# Editing a nanobody against a YcfA family protein

A surface that mixes greasy and charged side chains poses a chemical problem: a binder must cover the hydrophobic groups without stranding charges away from water. The site on this YcfA family protein from Cyanophyceae is such a surface, largely helical, with leucines and aromatic rings among lysines and glutamates. All structures, and all verdicts on whether binding rose, fell or held, were computed rather than measured.

Target sequence: MSKLKKLIKQFLNRPPEVKFEDLRLLLEAFGFEEKRSKGSHHSFRDSQGRTVTVPKKGGQKVKGVYVQQIIDLLNLEEWSDEDTESEEETD

Starting nanobody: EVQLQASGGGLVQAGGSLRLSCAASRSTYRILETGWYRQAPGKQRELVASIILSGRTDYPDSVKGRFAISRDNAENTVYLQMNSLKPEDTAVYYCNTFTSNGRDFWGQGTQVTVSS

Predicted starting complex, target first:
Amino acid sequence: MSKLKKLIKQFLNRPPEVKFEDLRLLLEAFGFEEKRSKGSHHSFRDSQGRTVTVPKKGGQKVKGVYVQQIIDLLNLEEWSDEDTESEEETD
Amino acid sequence: EVQLQASGGGLVQAGGSLRLSCAASRSTYRILETGWYRQAPGKQRELVASIILSGRTDYPDSVKGRFAISRDNAENTVYLQMNSLKPEDTAVYYCNTFTSNGRDFWGQGTQVTVSS
């Protein structure tokens, strides 16, 4: 399973916090680019003009309320069928 | 629906190089990630390189520093440069795309054989 698919599963578990780098990787995989940060706030924008700004806690983490915001933004709940592709043989 | 055409496999001596190509058909869905997987007889299929939409790449330790994935957006083609090949790299290599609708599409395998 790719790192991207693992991250999607991780976010769908709705943890109370995630590493900022994991959130960045997920957003970048969906075509967002990190723009100017302002203090602890990091902004991301995609080619369609969608934006999201997240505060980084303690320099490394992002709180779970923003995990749900990303799930909704990227429509990740519709992804649930991804697990059936190449690994259905192992269940 | 994405159709993938993989090519570039063959027989090479240990220490040699090969370059695999994966050409993708046009798709109505955005390709979020393209990956190269390999499967040797009696082993599970394993990811050996991936590239996401932003251009970030990832590799397992077994090939890191020897394999390089790259993308040509104009040709809708992804490449795998394989250097310093070892007999352990012998496998059927597959390309895969993961699209914005949560679907995976797989190419036909291409055989890579590394002789000692």

Numbering runs sequentially along each chain, not by an antibody scheme. Every edit was made to the nanobody, and each step was compared with the reference, the best design up to that point.

Initially, the binder's CDR1 placed L32 on target F30, while its E33 hydrogen-bonded to target S2. CDR2 lay along target L25, E28 and A29. In CDR3, F98 nestled among target L4, K5, I8 and W79, and D104 formed a salt bridge with target K5.

## Step 1: R30L/L53Y

Binder R30 in CDR1 only grazed target F30, G31 and S47, and L53 in CDR2 only brushed the target's E28 to G31 stretch. Following R30L/L53Y, predicted binding was greatly enhanced, and the variant became the reference.

The new leucine rested on target F30 and the tyrosine on target A29 and G31. Leucine suits an aromatic face, and a flat ring can cover small residues, so better packing probably helped, though this step could not divide the credit.

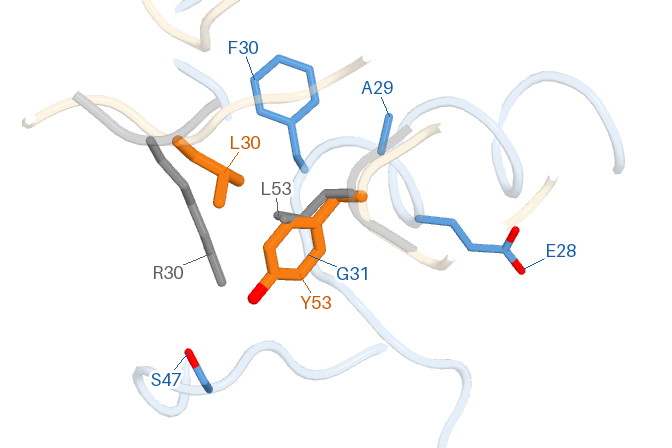
R30L/L53Y beside target E28, A29, F30, G31 and S47, with old side chains gray, new ones orange and target residues blue. The close-ups each come from a single predicted structure, whose polar contacts are dashed; the text counts only contacts that most of the models share.

## Step 2: E33G

Binder E33 in CDR1 hydrogen-bonded to target S2 and leaned on target L4. The predicted affinity conferred by E33G trailed that of the reference by a wide margin.

No reliable pose emerged. Glycine removes both interactions and loosens the backbone, any of which could explain the loss.

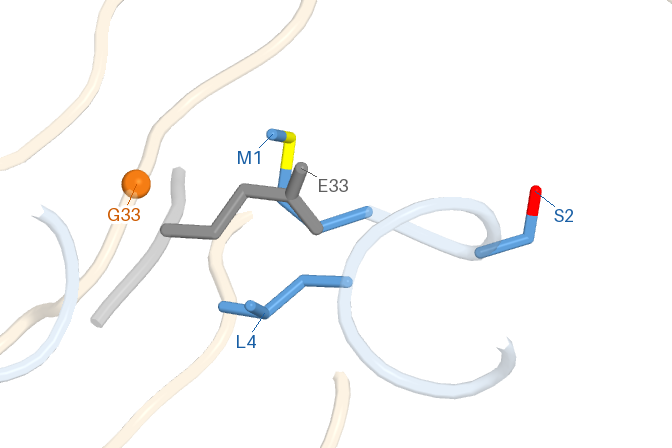
E33G near target M1, S2 and L4.

## Step 3: R56N/S100Y/N101E

In the reference, R56 in CDR2 lay on target L25 and formed a salt bridge with target E28. In CDR3, S100 skimmed target F30 and W79, and N101 skimmed the same tryptophan. In the R56N/S100Y/N101E variant, the modelled association was much weaker.

Its placement was uncertain. Asparagine lacks arginine's reach and charge, but either CDR3 edit could also have been responsible.

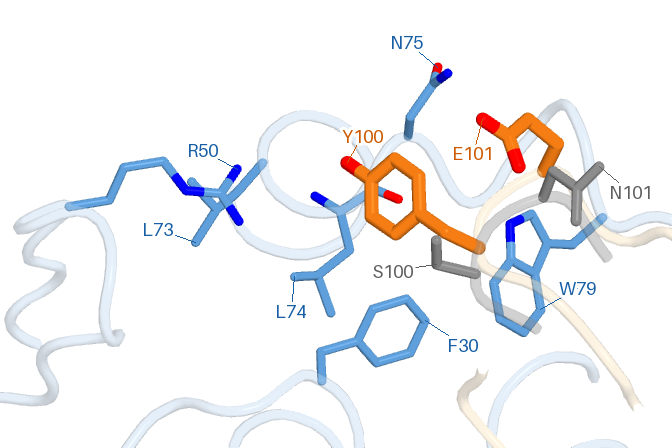
S100Y/N101E with target F30, L74, N75 and W79.

## Step 4: S100I

Binder S100, only lightly touching target F30 and W79, was now changed alone. Set against the reference, S100I was predicted to bind more weakly.

The isoleucine did settle on target F30, so the contacts did not explain the decline. An added hydrophobic contact is not automatically a gain.

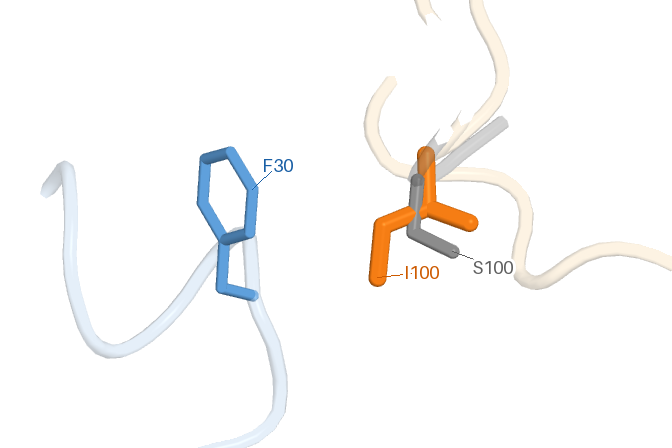
S100I beside target F30.

## Step 5: E33Y/Y53I/R56K

These edits replaced the binder's E33 on target S2 and L4, its Y53 over target A29 and G31, and its R56 on target L25 and E28. When E33Y/Y53I/R56K was introduced, computed binding declined sharply.

The variant had no dependable pose. Lysine kept the positive charge, but the glutamate and the ring at 53 were gone. Given step 2, losing E33 may have been enough.

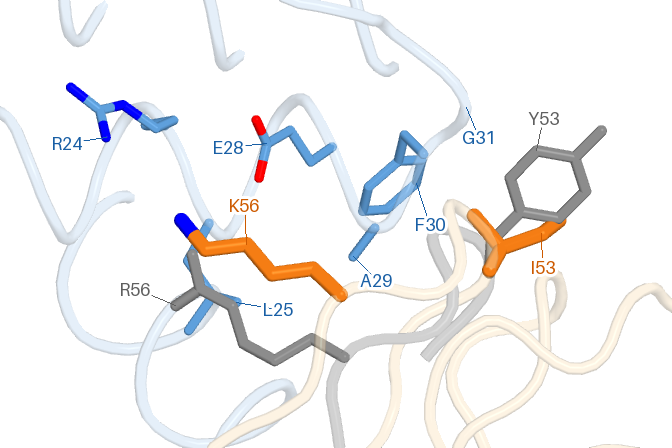
Y53I/R56K with target R24, L25, E28, A29 and G31.

## Step 6: E33S

Serine offered a small polar replacement for binder E33, the partner of target S2 and L4. E33S was worth a look because it severely impaired predicted binding.

No convincing complex formed. Serine can hydrogen-bond, but probably lacked the length or charge to stand in for glutamate.

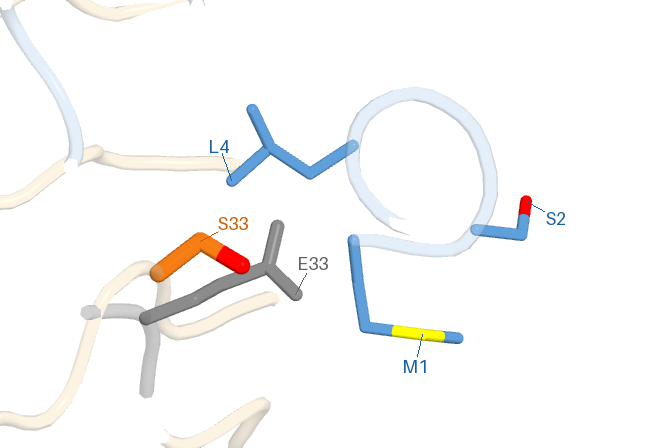
E33S near target M1, S2 and L4.

## Step 7: Y53K

Binder Y53 covered target A29 and G31. Following Y53K, modelled binding was reduced.

Lysine reached the same residues, but a flexible, charged chain probably covers this small, uncharged patch less well than a ring. This single edit supported a role for the tyrosine itself.

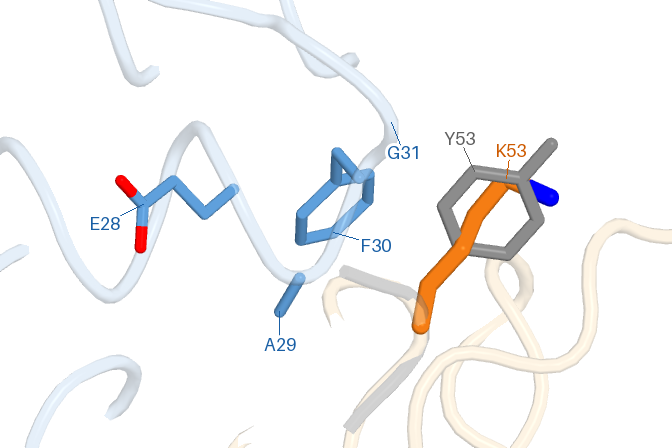
Y53K beside target E28, A29, F30 and G31.

## Step 8: N96Y/S100M/G102V

In CDR3, N96 had no lasting target contact, S100 brushed target F30 and W79, and G102 brushed that tryptophan too. The expected affinity of N96Y/S100M/G102V fell short of the reference's.

The valine packed against target W79, while the tyrosine only grazed target S2 and K5, and the methionine target F30. The pose moved, taking binder L30 off target F30 and binder Y53 off target A29. Those losses plausibly outweighed the new contact.

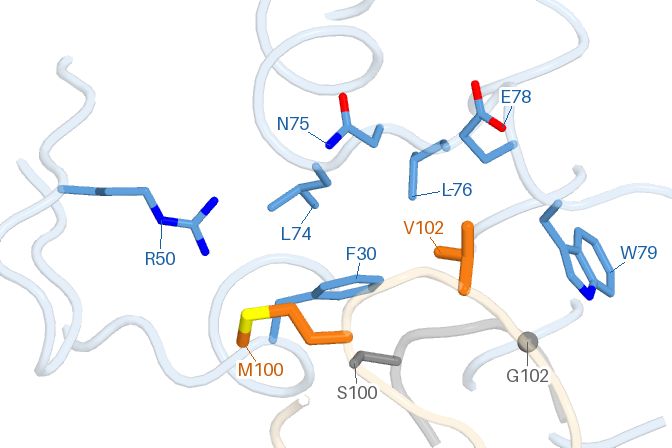
S100M/G102V with target F30, L76, E78 and W79.

## Step 9: Y53L/S54D/N101G

Binder Y53 lay on target A29 and G31, its CDR2 neighbour S54 on target E28, and N101 just reached target W79. In the Y53L/S54D/N101G variant, the predicted interaction was weaker than in the reference.

The leucine sat on target F30, which binder L30 left, and the glycine grazed target E78. Binder D58 gained contact with target K3, but the new aspartate pressed against the equally negative target E28. Repulsion and the missing ring were both likely costs.

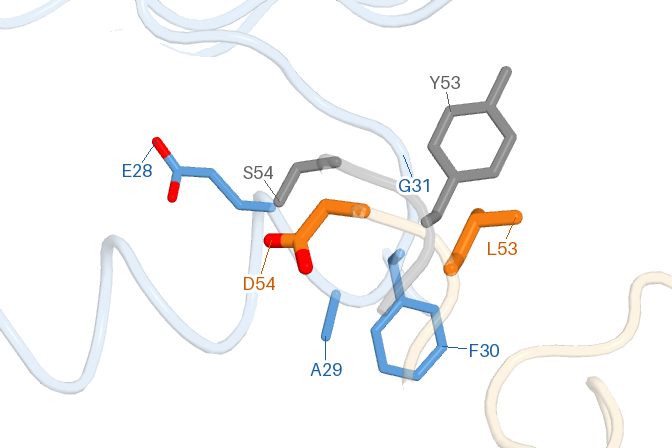
Y53L/S54D beside target E28, A29, F30 and G31.

## Step 10: L32G/R56N/S100R

Binder L32 in CDR1 rested on target F30, R56 engaged target L25 and E28, and S100 lay at the fringe of target F30 and W79. Compared with the reference, L32G/R56N/S100R was predicted to bind far more weakly.

No trustworthy pose was found. Stripping away the side chain at 32 may have left a gap, although the other edits clouded that reading.

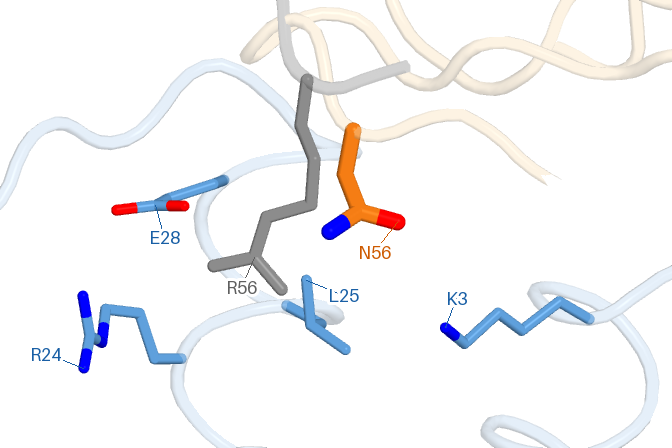
R56N among target K3, R24, L25 and E28.

## Step 11: R56P/F98Y/S100F

Binder F98 sat among target L4, K5, I8 and W79. It was changed along with R56, on target L25 and E28, and S100, loosely beside target F30 and W79. With R56P/F98Y/S100F in place, modelled binding dropped steeply.

The binding mode was unresolved. Proline restricts the backbone and tyrosine brings a hydroxyl into greasy surroundings, but no edit could be singled out.

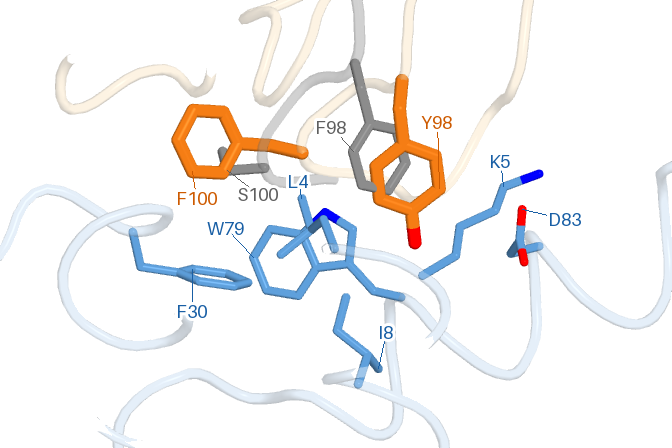
F98Y/S100F with target L4, K5, I8, F30 and W79.

## Step 12: R56M/N96E/F98V

Binder R56 still met target L25 and E28, N96 lacked a steady partner, and F98 occupied the target pocket by L4, I8 and W79. R56M/N96E/F98V was notable for greatly impairing computed binding.

The variant could not be placed with confidence. Valine may have underfilled the pocket, though the charge changes at 56 and 96 could also have mattered.

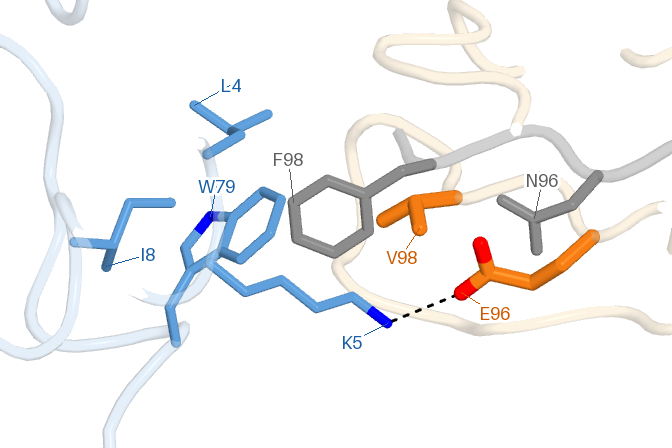
N96E/F98V with target L4, K5, I8 and W79.

## Step 13: F98W

Here only binder F98, against target L4, K5, I8 and W79, was changed. Following F98W, predicted binding was drastically reduced.

Again there was no reliable pose. Tryptophan is aromatic but bulkier. Together with the tyrosine and valine variants, this suggested a pocket closely matched to phenylalanine.

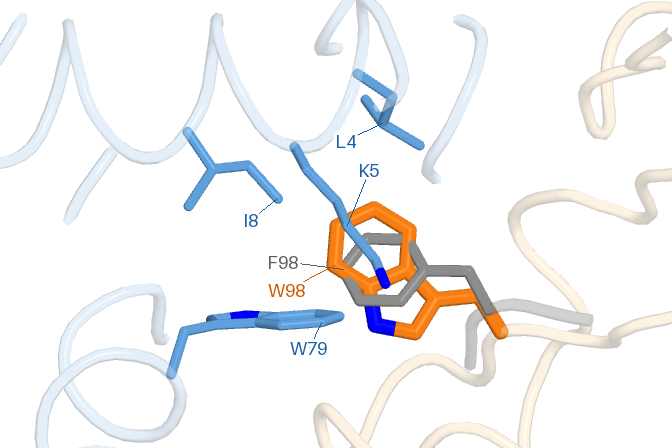
F98W among target L4, K5, I8 and W79.

## Step 14: L32V

Binder L32 packed against target F30. The predicted affinity conferred by L32V exceeded that of the reference, which this variant replaced.

Valine touched both target A29 and F30. A shorter side chain, still hydrophobic unlike glycine, may have let CDR1 seat more snugly. The gain came although binder R56 lost its salt bridge to target E28 and binder F98 lost contact with target L4.

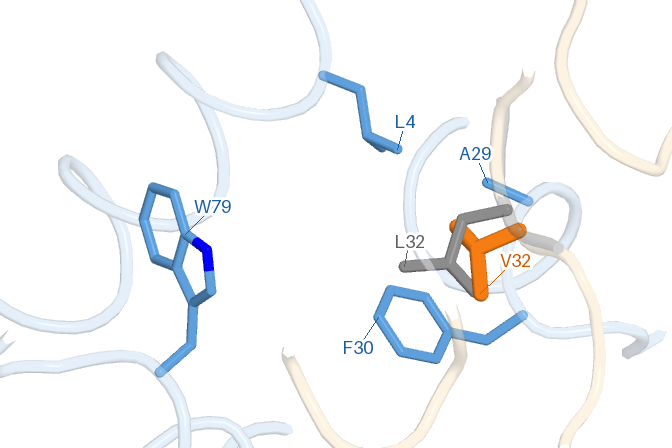
L32V with target L4, A29, F30 and W79.

## Step 15: I52V/S100D/G102L

In the new reference, I52 in CDR2 touched target L4, L25 and A29, S100 rested on target F30, and G102 hardly reached target W79. In the I52V/S100D/G102L variant, the modelled association was stronger, and all three edits were carried forward.

The pose shifted. The valine kept target L4 and A29, the aspartate stayed on target F30, and the leucine spread across target F30, L76, E78 and W79. Filling that largely hydrophobic patch was an appealing explanation, but G102L was never tested alone.

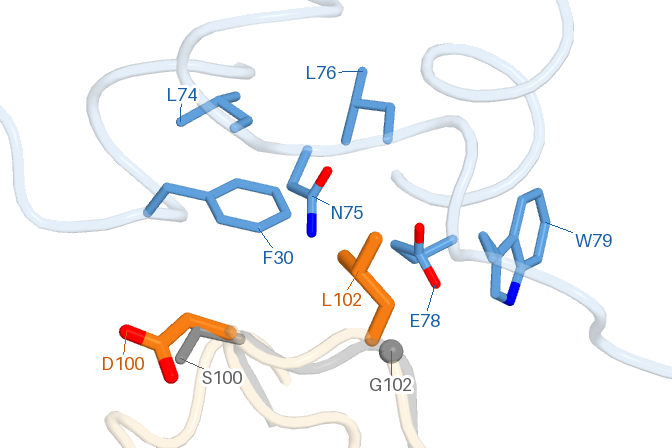
S100D/G102L with target F30, L76, E78 and W79.

## Step 16: V52T

Binder V52 lay against target L4 and A29. V52T and the reference were predicted to bind about equally, so valine stayed.

Threonine, similar in shape but polar, kept only the contact with target A29, while binder D58 gained a hydrogen bond to the backbone of target K3. These changes may have offset each other.

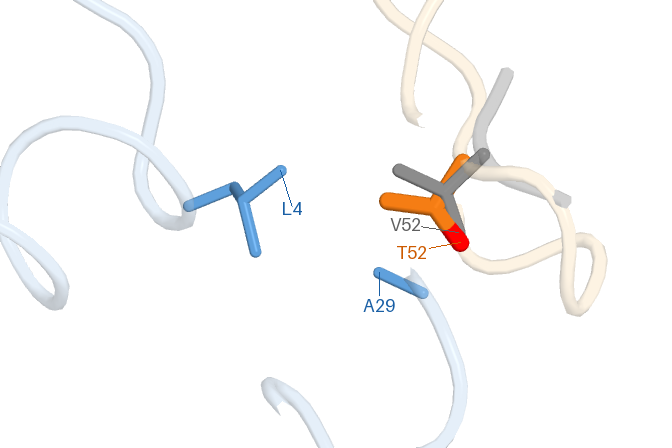
V52T beside target L4 and A29.

## Step 17: L30Y/L102I

Binder L30 sat on target F30, and L102 spanned target F30, L76, E78 and W79. When L30Y/L102I was introduced, expected binding declined greatly.

The tyrosine packed on target F30 and G31, hydrogen-bonding to the latter's backbone. Binder N96 and D104 gained hydrogen bonds to target K5 and W79, respectively, and binder F98 reached target F30. However, the isoleucine missed target L76 and binder D100 left target F30. Poorer fit was possible, but the contacts did not readily explain so large a drop.

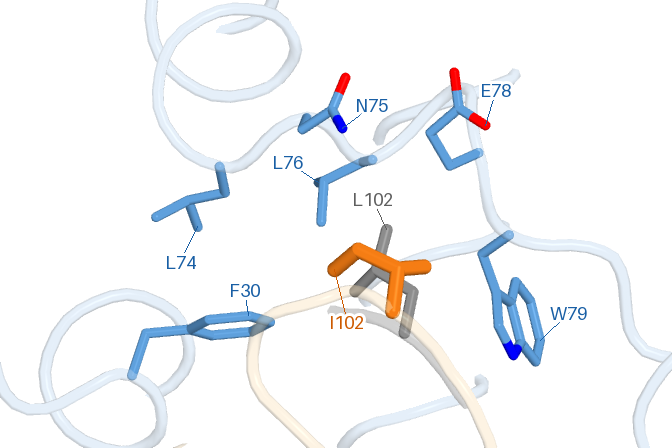
L102I with target F30, L76, E78 and W79.

## Step 18: E33R

Binder E33 still held its hydrogen bond to target S2 and its contact with target L4. E33R merited attention because it badly impaired modelled binding.

It yielded no credible pose. Reversing the charge near the target's lysine-rich N-terminus may have added repulsion to the loss of glutamate's interactions.

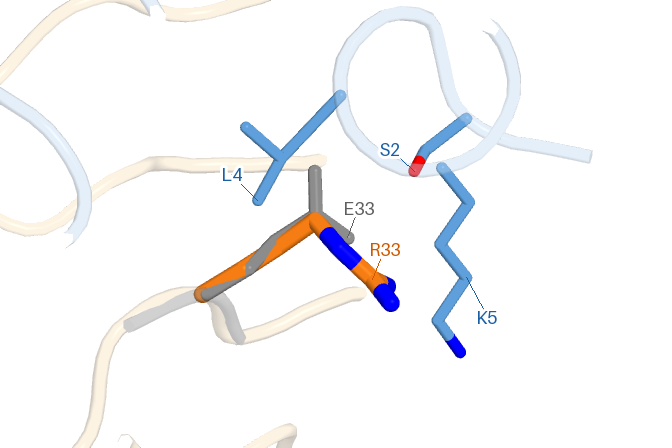
E33R laid onto the reference pose, with target S2, L4 and K5.

## Step 19: E33L/L102A

Binder E33 engaged target S2 and L4, while L102 covered target F30, L76, E78 and W79. Following E33L/L102A, predicted binding was greatly reduced.

The pose was again indeterminate. Leucine's side chain cannot hydrogen-bond, and alanine covers little surface. Since every single edit at 33 had also fared badly, the cost of L102A remained unknown.

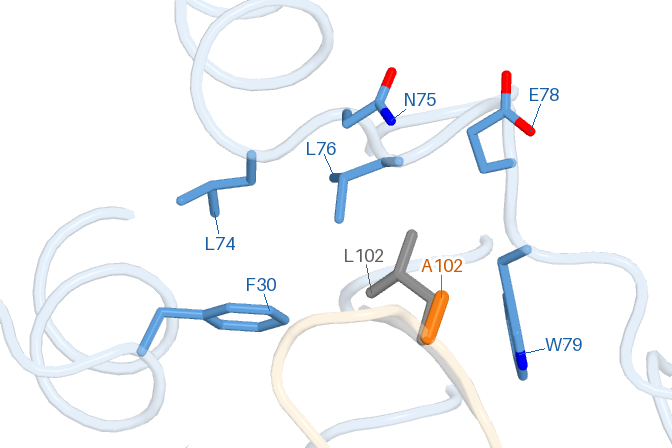
L102A laid onto the reference pose, with target F30, L76, E78 and W79.

## The resulting design

The best design came from step 15 and carried R30L/L32V/I52V/L53Y/S100D/G102L. It was predicted to bind far better than the starting nanobody, with a confidently modelled interface.

Final nanobody: EVQLQASGGGLVQAGGSLRLSCAASRSTYLIVETGWYRQAPGKQRELVASIVYSGRTDYPDSVKGRFAISRDNAENTVYLQMNSLKPEDTAVYYCNTFTDNLRDFWGQGTQVTVSS

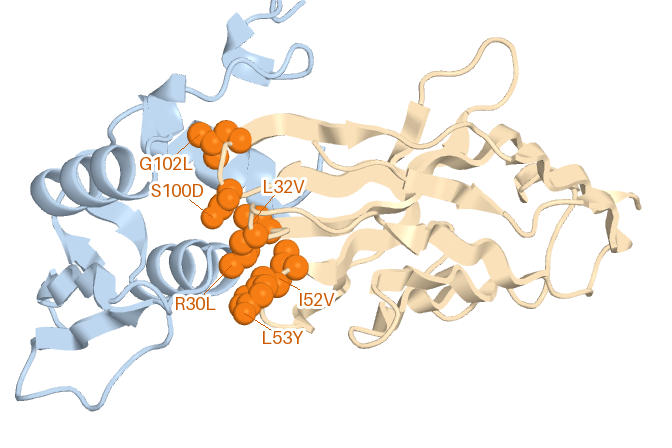
The final complex, with the target pale blue, the binder pale orange and side chains that differ from the start as orange spheres.

## What this target wants

The predictions favored keeping glutamate at binder position 33, against target S2 and L4, and phenylalanine at 98, among target L4, K5, I8 and W79. Every variant that replaced either fared far worse. Binder D104, paired with target K5, was never varied.

Around target A29, F30 and G31, the predictions favored well-fitted packing from the binder: leucine at 30, valine at 32 and tyrosine at 53. Leucine at 102 extended the coverage to target L76 and W79, as part of a combination with aspartate at 100 and valine at 52, where threonine served about as well. Arginine at 56 stayed on target L25, but was never changed alone, and its salt bridge proved dispensable in the models.

The predictions argued against extra bulk at 98, lysine at 53, isoleucine at 100 and, more tentatively, an acid at 54 facing target E28. Overall, they favored side chains that fit over simply adding contacts.